Substitutions in an antibody Fv directed at a Comamonas DUF2917 protein

The target was a DUF2917 domain-containing protein from Comamonas, possibly a single domain of it: MPLQAAGTVQALRIPKGRMAVLECQQGLLWLTQQDLLNDRFAEAGQRLHCPGPARLYLGAQGQAPALVRWVLLPPGSSTPA

The starting Fv, with each chain numbered sequentially: VH: QVQLQESGPGLVKPSETLSVTCTVSGGSVSSSYYLWGWIRQPPGKGLEWIGSIFYKGTTSYNPSLKSRVTISVDTSKNQFSLKLSSVTAADTAVYYCARTGEYYTKGGDSYFSRYFAHWGQGTLVTVSS VL: DIQMTQSPSTLSASVGDSVTITCRASQSVYDRVAWYQQKPGKAPKLLIYKASNLQSGVPSRFSGSGSGTEFTLTISSLQPDDFATYYCQQVLQFPWTFGQGTKLEIK

This is the structural model for those sequences.
């Protein structure tokens, strides 16, 4: 999933009982979650774990685009320790 | 308490490079989890975001100015600076530096603010022959 | 670019009045909006962040609301110190953009 530095943010919805794992592959991922006050970020090689229910909005920080790979883990996956 | 103070040339000739420096006290410009921003305001007009510098020197610039803007950090002087090349009368403005609000860490993740909570006093730069 | 449009451009009011300033985004910015106060010759001061959260040290007569494309700043029981220019700002996506400002004047 490519994210543009000065472009539209991308929305992801995480269902209740599911977990999203997002990995930044290039650039700097900027993650905002609708119900949180502050944001998270990931540089290349870093992962973020986002349990549902959640609405996520993804953008690129800086002048370069970011590349993000993500998966939605199967139902019944536990919150990581 | 973090404090920011701009210093600039006051007067710049057209086609030259405008340079403004923000001196930071009560905190470190090396902190990677703050956005350090530049905002300008032409006399009697509104605010325009110029750009910011963030984590590991990552810069973001307003596309309207991108070809002419450089933001940089001097950690030895605890300063960050704006350079705007090829200026015209339209670049006459009060130039403000600013920093975002506090960050925190939770569960190994860093959570940062995107809201400019701390501002310098501003410095007027006039572009005139 | 996301345009932020404020209304009204100028607002006249008396001490003790309650006023509302509106900011509209050209596309959804969710709740990623800030409000600033600026007095003549001074830097902007952050009042509200994330649409409705009051910045530390800001009087409780200031409040913000809205999400999506429509946002309001409300000042209840105006004080003499509140006559200033107010700006909204979206911080969802670059470039971060300000509204054109609303000047609040004494009647």
């Amino acid at each position: 999933m490519p994210l543009q530095a000065a472009g539209t943010v991308q929305a992801l919805r995480i269902p209740k009982g599911r977990m999203a794992v997002l990995e930044c592959q290039q650039g700097l991922l900027w993650l905002t979650q609708q119900d949180l006050l502050n944001d998270r970020f990931a540089e290349a090689g870093q992962r973020l774990h986002c349990p549902g229910p959640a609405r996520l909005y993804l953008g690129a920080q800086g002048q370069a685009p970011a590349l993000v790979r993500w998966v939605l883990l199967p139902p019944g996956s536990s919150t990581p320790a | 308490q973090v404090q920011l103070q701009e210093s600039g040339p006051g007067l710049v000739k057209p086609s030259e490079t405008l340079s403004v420096t923000c001196t930071v006290s009560g905190g470190s410009v090396s902190s990677s989890y703050y956005l350090w921003g530049w905002i300008r305001q032409p006399p009697g007009k509104g605010l325009e975001w110029i750009g910011s510098i963030f984590y590991k020197g990552t810069t973001s610039y307003n596309p309207s100015l991108k070809s002419r803007v450089t933001i940089s950090v001097d950690t030895s002087k605890n300063q960050f600076s704006l350079k705007l090349s090829s200026v015209t009368a339209a670049d006459t403005a009060v130039y403000y530096c600013a920093r975002t609000g506090e960050y925190y860490t939770k569960g190994g993740d860093s959570y940062f603010s995107r809201y400019f909570a701390h501002w310098g006093q501003g410095t007027l730069v006039t572009v005139s022959s | 670019d996301i345009q932020m449009t404020q209304s009204p451009s100028t607002l006249s009011a008396s001490v003790g009045d309650s006023v509302t300033i509106t900011c509209r985004a050209s596309q959804s910015v969710y709740d990623r909006v800030a409000w600033y106060q600026q007095k003549p010759g001074k830097a902007p001061k952050l009042l509200i962040y994330k649409a409705s959260n009051l910045q530390s040290g800001v009087p409780s007569r200031f409040s913000g609301s809205g999400s999506g494309t429509e946002f309001t700043l409300t000042i209840s029981s105006l004080q003499p110190d509140d006559f200033a220019t107010y700006y909204c700002q979206q911080v969802l996506q670059f470039p971060w953009t300000f509204g054109q400002g609303t000047k609040l004047e004494i009647k």

Binding was never measured, and all structures and outcomes described here are computational predictions.

(1) Heavy-chain Y55F decreased predicted affinity relative to the starting design. In CDR-H2, Tyr55 had rested against target Leu28, Phe41 and Glu43 and hydrogen-bonded to the glutamate. Phenylalanine, lacking the hydroxyl, lost that bond and touched only Glu43. Either the missing bond or the reduced packing could have been responsible.

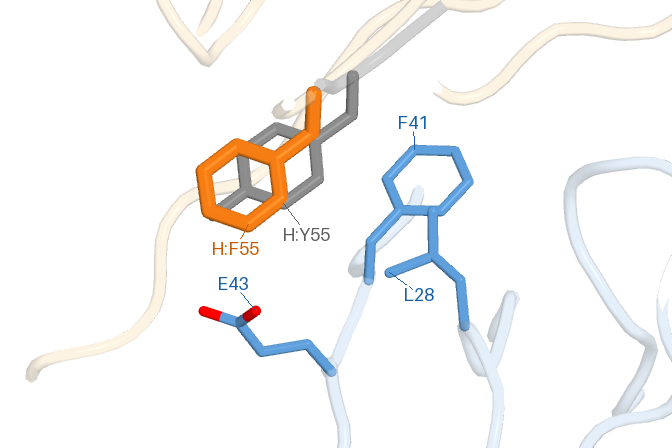
Heavy-chain Y55F beside target Leu28, Phe41 and Glu43, with the old side chain gray, the new one orange and target residues blue. In every panel, a dashed line is a polar contact in that particular model; the description keeps to bonds found in a majority of the models.

(2) Heavy-chain D109E, together with light-chain Y30A + R32P, was predicted to be beneficial. Glu109 in CDR-H3 kept the salt bridge to target Arg40 and, being one methylene longer, also reached Leu48 and hydrogen-bonded to the side chain and backbone of His49. In CDR-L1, Ala30 still touched target Tyr57, while Pro32 gave up the arginine's bonds to target Thr32, Gln33 and Asp39. Heavy-chain Arg114 gained a hydrogen bond to that threonine. The glutamate's reach was a plausible, though not isolated, source of the gain. This variant became the running best, and all three substitutions were carried forward.

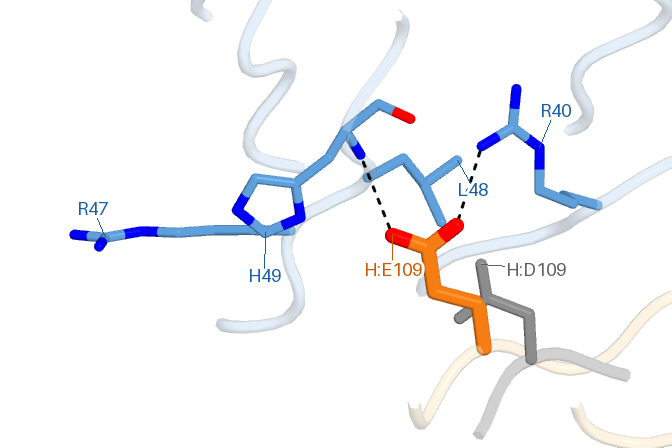
Heavy-chain D109E with target Arg40, Arg47, Leu48 and His49.

(3) With heavy-chain Y33L + Y104N and light-chain A30W, predicted affinity fell below that of the running best. Leu33 in CDR-H1 lost the tyrosine's contact with target Phe41, and Asn104 in CDR-H3 only grazed target Asn38. The bulky Trp30 met target Tyr57, as alanine already had. Heavy-chain Arg114 also lost its bonds to target Thr32 and Asp39, so the cost may have arisen away from the substituted sites.

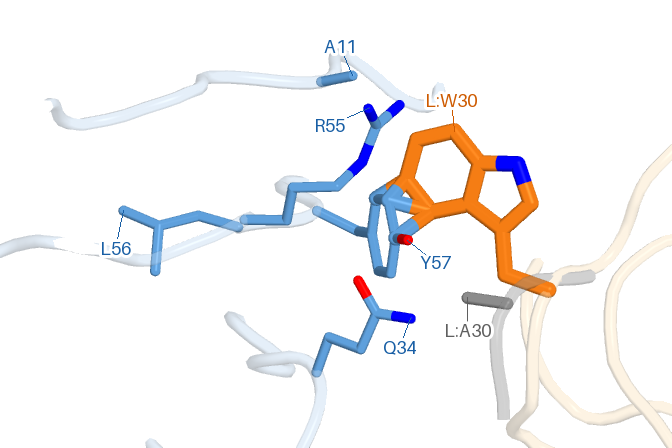
Light-chain A30W with target Ala11, Gln34, Arg55, Leu56 and Tyr57.

(4) Light-chain L92R was predicted to be strongly deleterious. Leu92 in CDR-L3 had nestled against target Val9, Thr32 and Tyr57. Arginine retained the valine and tyrosine but lost Thr32, and heavy-chain contacts with target Gln63 weakened. A charged group with no evident partner probably suited this largely nonpolar patch poorly.

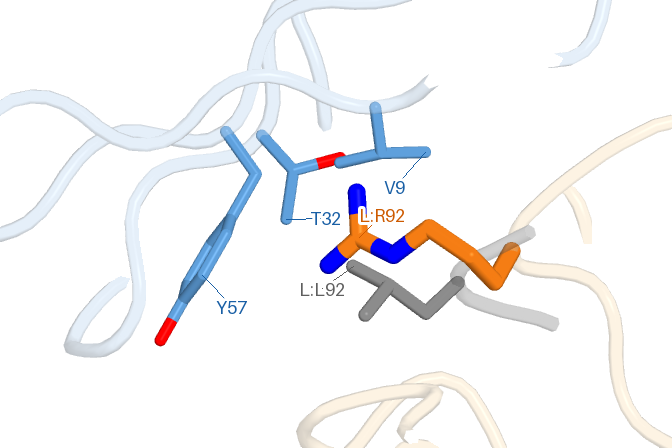
Light-chain L92R with target Val9, Thr32 and Tyr57.

(5) Heavy-chain Y33R left predicted affinity essentially unchanged, and the running best was retained. Tyr33 had leaned on target Phe41, whereas arginine made no lasting contact with the target. This aromatic contact therefore appeared dispensable, perhaps because other heavy-chain rings also covered Phe41.

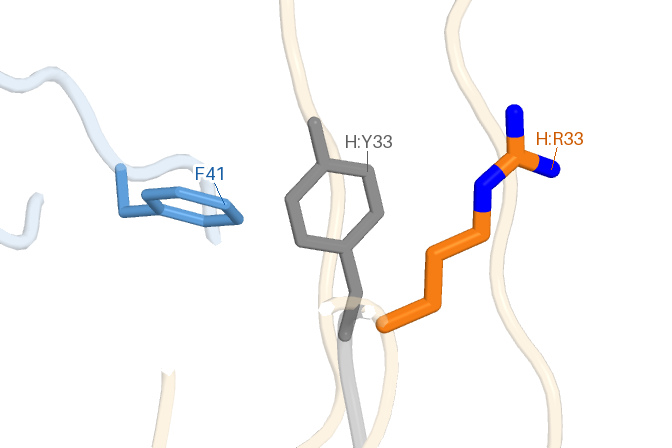
Heavy-chain Y33R with target Phe41.

(6) Heavy-chain Y55F, now made in the running best, was predicted to be neutral and was not adopted. The hydrogen bond to target Glu43 disappeared again, but this time the ring stayed against both Phe41 and Glu43. Comparison with variant 1 suggested that the hydroxyl could be spared as long as the ring kept its packing.

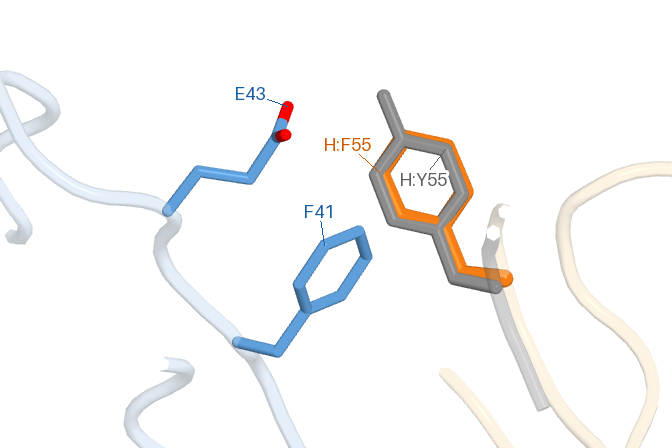
Heavy-chain Y55F with target Phe41 and Glu43.

(7) Combining heavy-chain Y104I + R114E with light-chain K50L lowered predicted affinity, and the Fv adopted a different pose. Arg114 in CDR-H3 had lain against target Trp30 and bonded to Thr32 and Asp39; Glu114 instead paired with target Arg18. Ile104 lost target Asn38, and Leu50 in CDR-L2 lost the lysine's backbone hydrogen bonds to target Gln33 and Leu36 and its packing on Leu36 and Leu37. Repulsion between Glu114 and target Asp39 may have disfavored the original pose, although the other substitutions could have contributed.

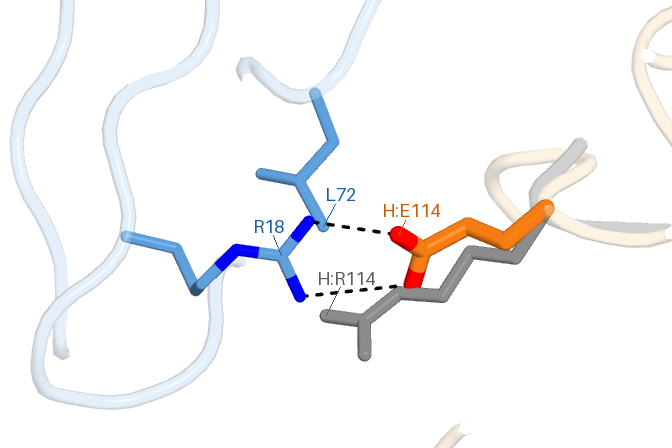
Heavy-chain R114E with target Arg18 and Leu72, the old binder laid onto the new pose.

(8) Heavy-chain Y61N + Y111Q + F112Y proved deleterious in the prediction. Phe112 in CDR-H3 had contacted target Trp30, Asp39, Arg40 and Phe41, with its backbone bonded to Asn38 and Asp39. Tyr112 kept only Phe41. Next to it, Gln111 held target Asn38 but lost Arg40, while Asn61 in CDR-H2 scarcely reached target Gln63. The loosened CDR-H3 was a likely explanation, though no single substitution could be blamed.

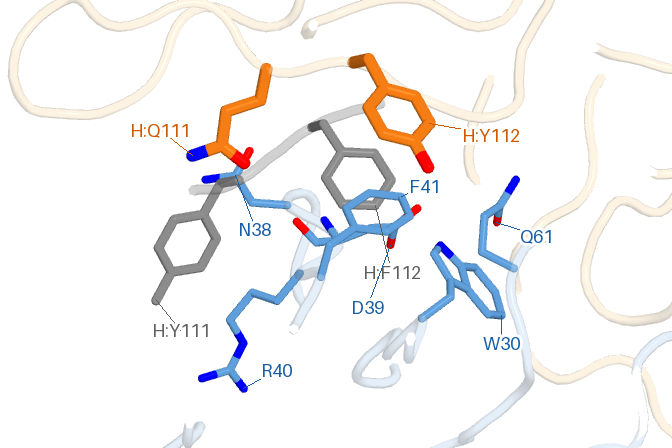
Heavy-chain Y111Q + F112Y with target Trp30, Asn38, Asp39, Arg40, Phe41 and Gln61.

(9) For light-chain D31Y, the predicted effect was neutral, so Asp31 stayed. In CDR-L1, the aspartate had touched target Gln34 and bonded to the backbone of Asp35, close to that residue's like charge. Tyrosine removed the repulsion, spread across target Thr32, Gln33, Gln34 and Tyr57, and bonded to the backbone of Thr32, Gln34 and Arg55. However, heavy-chain Leu35 lost target Trp30, and heavy-chain Ser60 lost its bonds to target Gln61 and Gly62. The gains and losses may have cancelled.

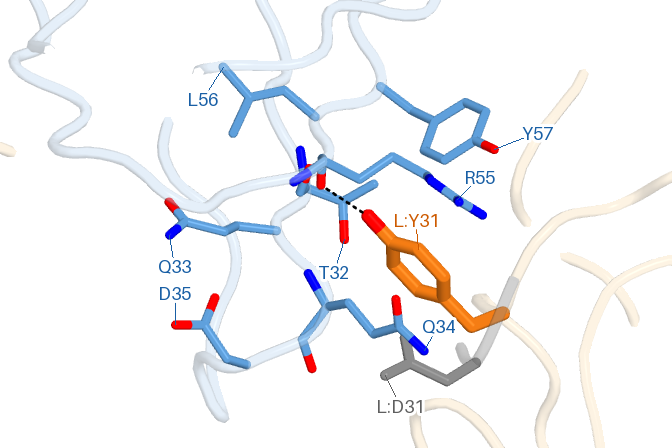
Light-chain D31Y with target Thr32, Gln33, Gln34, Asp35, Arg55, Leu56 and Tyr57.

(10) Heavy-chain K56R + E109Y + R114L produced a decrease in predicted affinity. Arg56 in CDR-H2 preserved the salt bridge to target Glu43. Tyr109 reproduced the glutamate's packing and its hydrogen bonds to target His49, but could not pair ionically with Arg40. Likewise, Leu114 remained against target Trp30 and Asp39 without the salt bridge or the bond to Thr32. Since packing at these sites survived, the lost charge pairs seemed the likeliest cause.

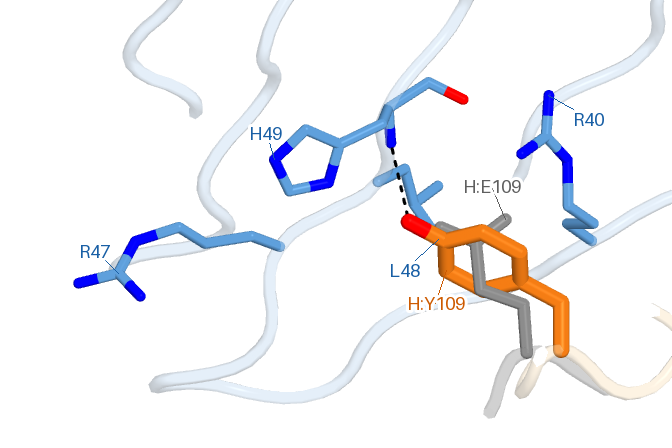
Heavy-chain E109Y with target Arg40, Arg47, Leu48 and His49.

(11) Heavy-chain Y55F + Y111L with light-chain N53F was predicted to be deleterious. Leu111 kept the tyrosine's contacts with target Asn38 and Arg40, and Phe53 in CDR-L2 touched target Leu37, as asparagine had. Phe55, however, came away from the target altogether, and nearby heavy-chain Ser60 lost its bonds to target Gln61 and Gly62. This was consistent with a need for packing at position 55, without isolating it.

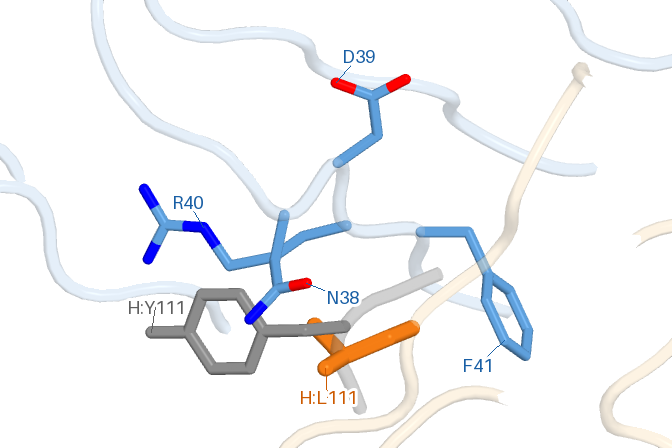
Heavy-chain Y111L with target Asn38, Asp39, Arg40 and Phe41.

(12) After light-chain L92D, predicted affinity dropped sharply. The complex could not be modelled with confidence, so no new contacts could be assigned. Leucine had covered target Val9, Thr32 and Tyr57, where a short carboxylate would presumably be costly to bury. Together with variant 4, this suggested that the site tolerated neither sign of charge.

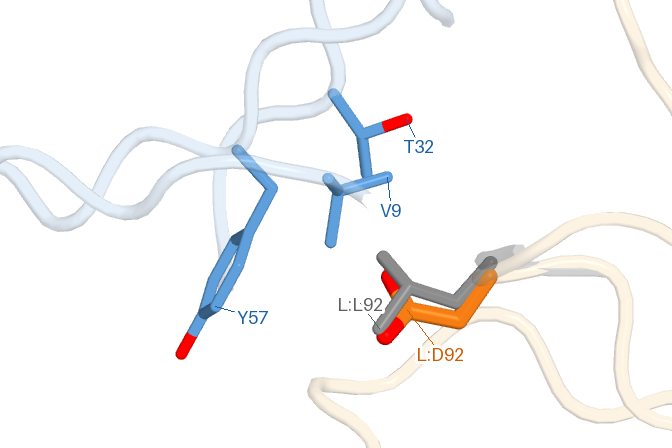
Light-chain L92D with target Val9, Thr32 and Tyr57, the variant laid onto the earlier design's pose.

(13) Heavy-chain Y55W reduced predicted affinity. Tryptophan stayed against target Phe41 but lost both the packing and the hydrogen bond that tyrosine had made with Glu43. The larger ring apparently fitted less well. As in variant 1, a decrease accompanied the failure to cover both target residues.

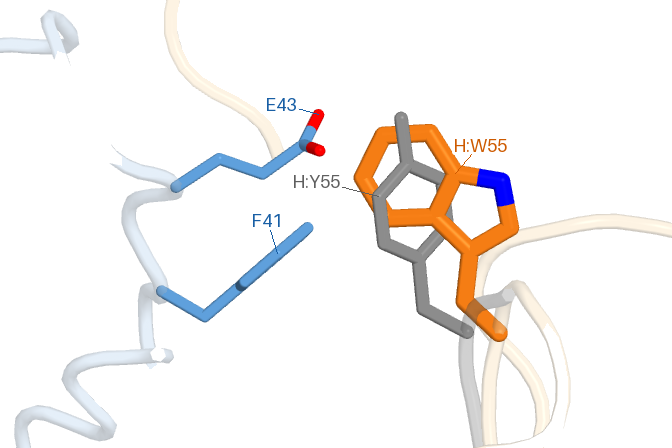
Heavy-chain Y55W with target Phe41 and Glu43.

(14) The combination of heavy-chain Y104K + F112I and light-chain A30N was deleterious to predicted affinity. Lys104 hardly touched target Asn38, on which tyrosine had rested. Ile112 preserved much of the phenylalanine's packing and its backbone bond to target Asp39, but lost Arg40 and the bond to Asn38. Asn30 added a hydrogen bond to target Gln34, which seemingly did not make up for the weaker contacts of CDR-H3.

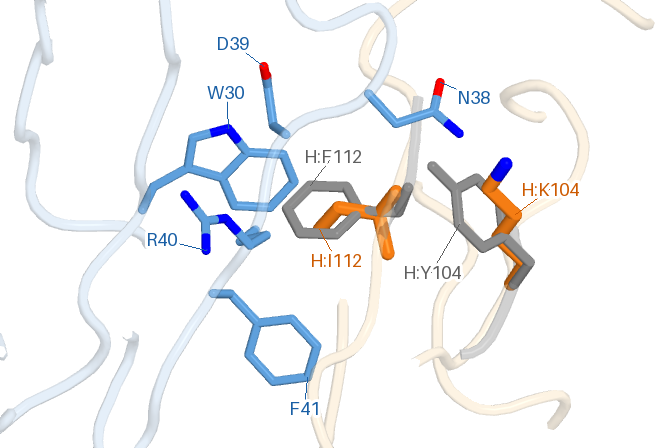
Heavy-chain Y104K + F112I with target Trp30, Asn38, Asp39, Arg40 and Phe41.

(15) Heavy-chain R114K increased predicted affinity. Lysine retained the arginine's packing against target Trp30 and Asp39, its hydrogen bond to Thr32 and its salt bridge to Asp39. Light-chain Phe94 gained contact with target Trp30, while some contacts with target Gln63 and Gly7 were lost. The contacts did not clearly explain the gain, although the slimmer cation may have fitted better beside the tryptophan. The substitution was carried forward in the new running best.

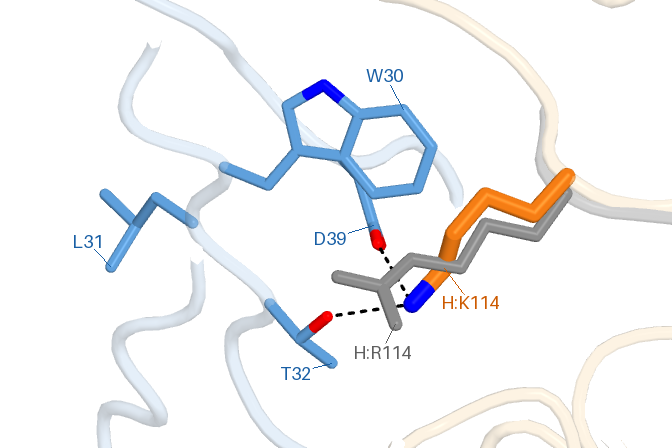
Heavy-chain R114K with target Trp30, Leu31, Thr32 and Asp39.

(16) Heavy-chain Y61A + F112Y, joined by light-chain N53G, brought predicted affinity down from this new level. Ala61 gave up an already marginal contact with target Gln63, and Gly53 lost target Leu37. Tyr112 kept target Trp30, Phe41 and the backbone bond to Asp39, but no longer packed against Asp39 or Arg40. As in variant 8, the added hydroxyl may have shifted the ring, though it was never tested alone.

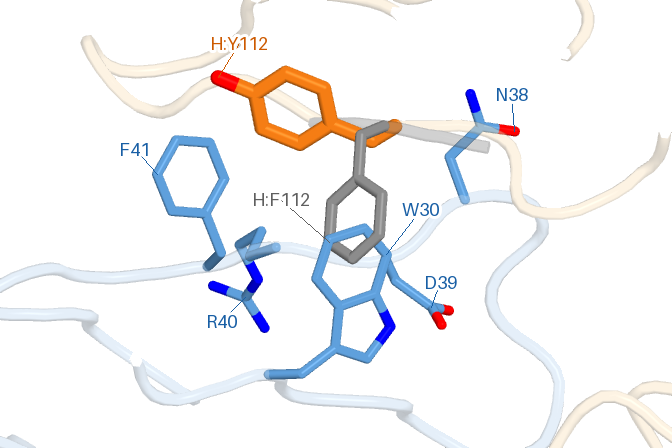
Heavy-chain F112Y with target Trp30, Asn38, Asp39, Arg40 and Phe41.

(17) On its own, heavy-chain Y104K caused a large decrease in predicted affinity. Lysine lost the tyrosine's contact with target Asn38 and found no replacement. Heavy-chain Glu109 also parted from target Arg40, breaking their salt bridge, and heavy-chain Tyr33 left target Phe41. Tyr104 may thus have helped to position CDR-H3, a role compatible with the decreases in variants 3, 7 and 14, where it was also replaced.

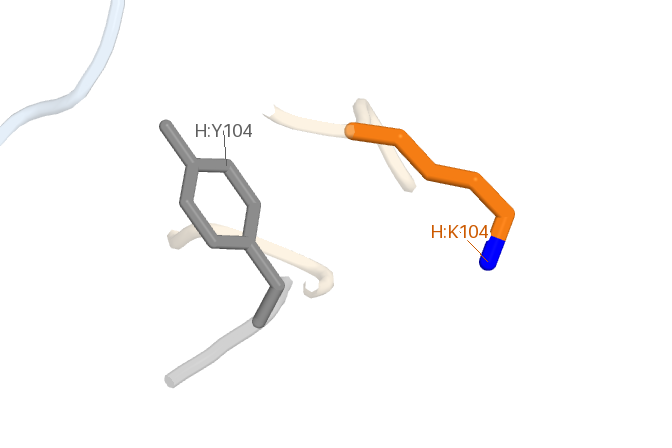
Heavy-chain Y104K, with the old binder laid onto the new pose and no target residue close enough to be drawn.

(18) Heavy-chain F54D + Y55F with light-chain F94L was predicted to be severely deleterious. Phe54 in CDR-H2 had fitted against target Leu28, Trp30, Phe41 and Gln61, whereas aspartate only brushed Leu28 and Gln61. Phe55 kept target Phe41 alone. In CDR-L3, Leu94 lost target Trp30, as did the unchanged light-chain Trp96. Stripping aromatic cover from this hydrophobic surface while introducing a charge probably accounted for the loss, but the individual shares were unresolved.

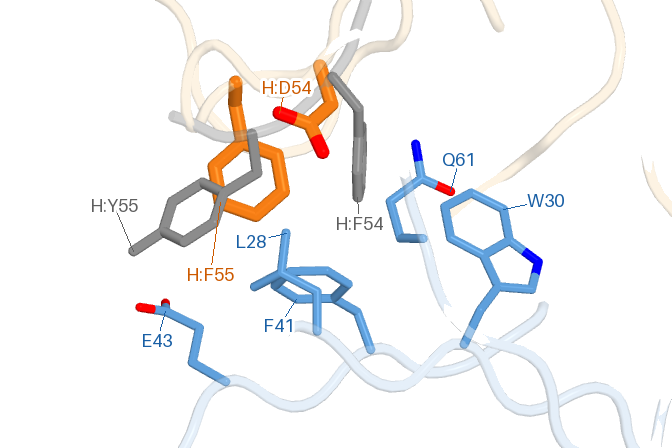
Heavy-chain F54D + Y55F with target Leu28, Trp30, Phe41, Glu43 and Gln61.

The best design overall was variant 15, which carried heavy-chain D109E + R114K and light-chain Y30A + R32P. Its interface was modelled with confidence, and its predicted affinity was far above that of the starting design.

Its sequence was: VH: QVQLQESGPGLVKPSETLSVTCTVSGGSVSSSYYLWGWIRQPPGKGLEWIGSIFYKGTTSYNPSLKSRVTISVDTSKNQFSLKLSSVTAADTAVYYCARTGEYYTKGGESYFSKYFAHWGQGTLVTVSS VL: DIQMTQSPSTLSASVGDSVTITCRASQSVADPVAWYQQKPGKAPKLLIYKASNLQSGVPSRFSGSGSGTEFTLTISSLQPDDFATYYCQQVLQFPWTFGQGTKLEIK

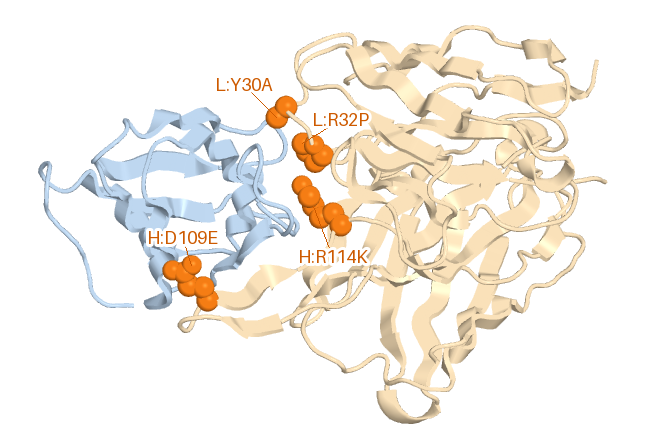
The final complex, with the target pale blue, the binder pale orange and the side chains that differ from the start shown as orange spheres.

On this target, the predictions favored hydrophobic cover flanked by matched charges. The surface formed by target Leu28, Trp30 and Phe41 was best met by aromatic side chains: heavy-chain Phe54, Tyr55 and Phe112, and light-chain Phe94 and Trp96. Single substitutions gave the firmest support to light-chain Leu92 against target Val9, Thr32 and Tyr57, and to heavy-chain Tyr104 against target Asn38. At heavy-chain position 55, tyrosine was the most dependable ring, with phenylalanine tolerated only when its packing held.

Among the charged positions, the predictions favored a cation at heavy-chain 114, lysine over arginine, facing target Asp39 and Thr32. Glutamate at heavy-chain 109, reaching target Arg40 and His49, and the small light-chain Ala30 and Pro32 were favored as a group. Heavy-chain Lys56 paired with target Glu43, although the need for that charge was not tested. Heavy-chain position 33 and light-chain position 31 each tolerated a very different side chain, without predicted gain.

The predictions argued against a charge at light-chain 92, lysine at heavy-chain 104 and tryptophan at heavy-chain 55. Less directly, they also disfavored replacing heavy-chain Phe54 or Phe112 and removing the salt bridges of CDR-H3.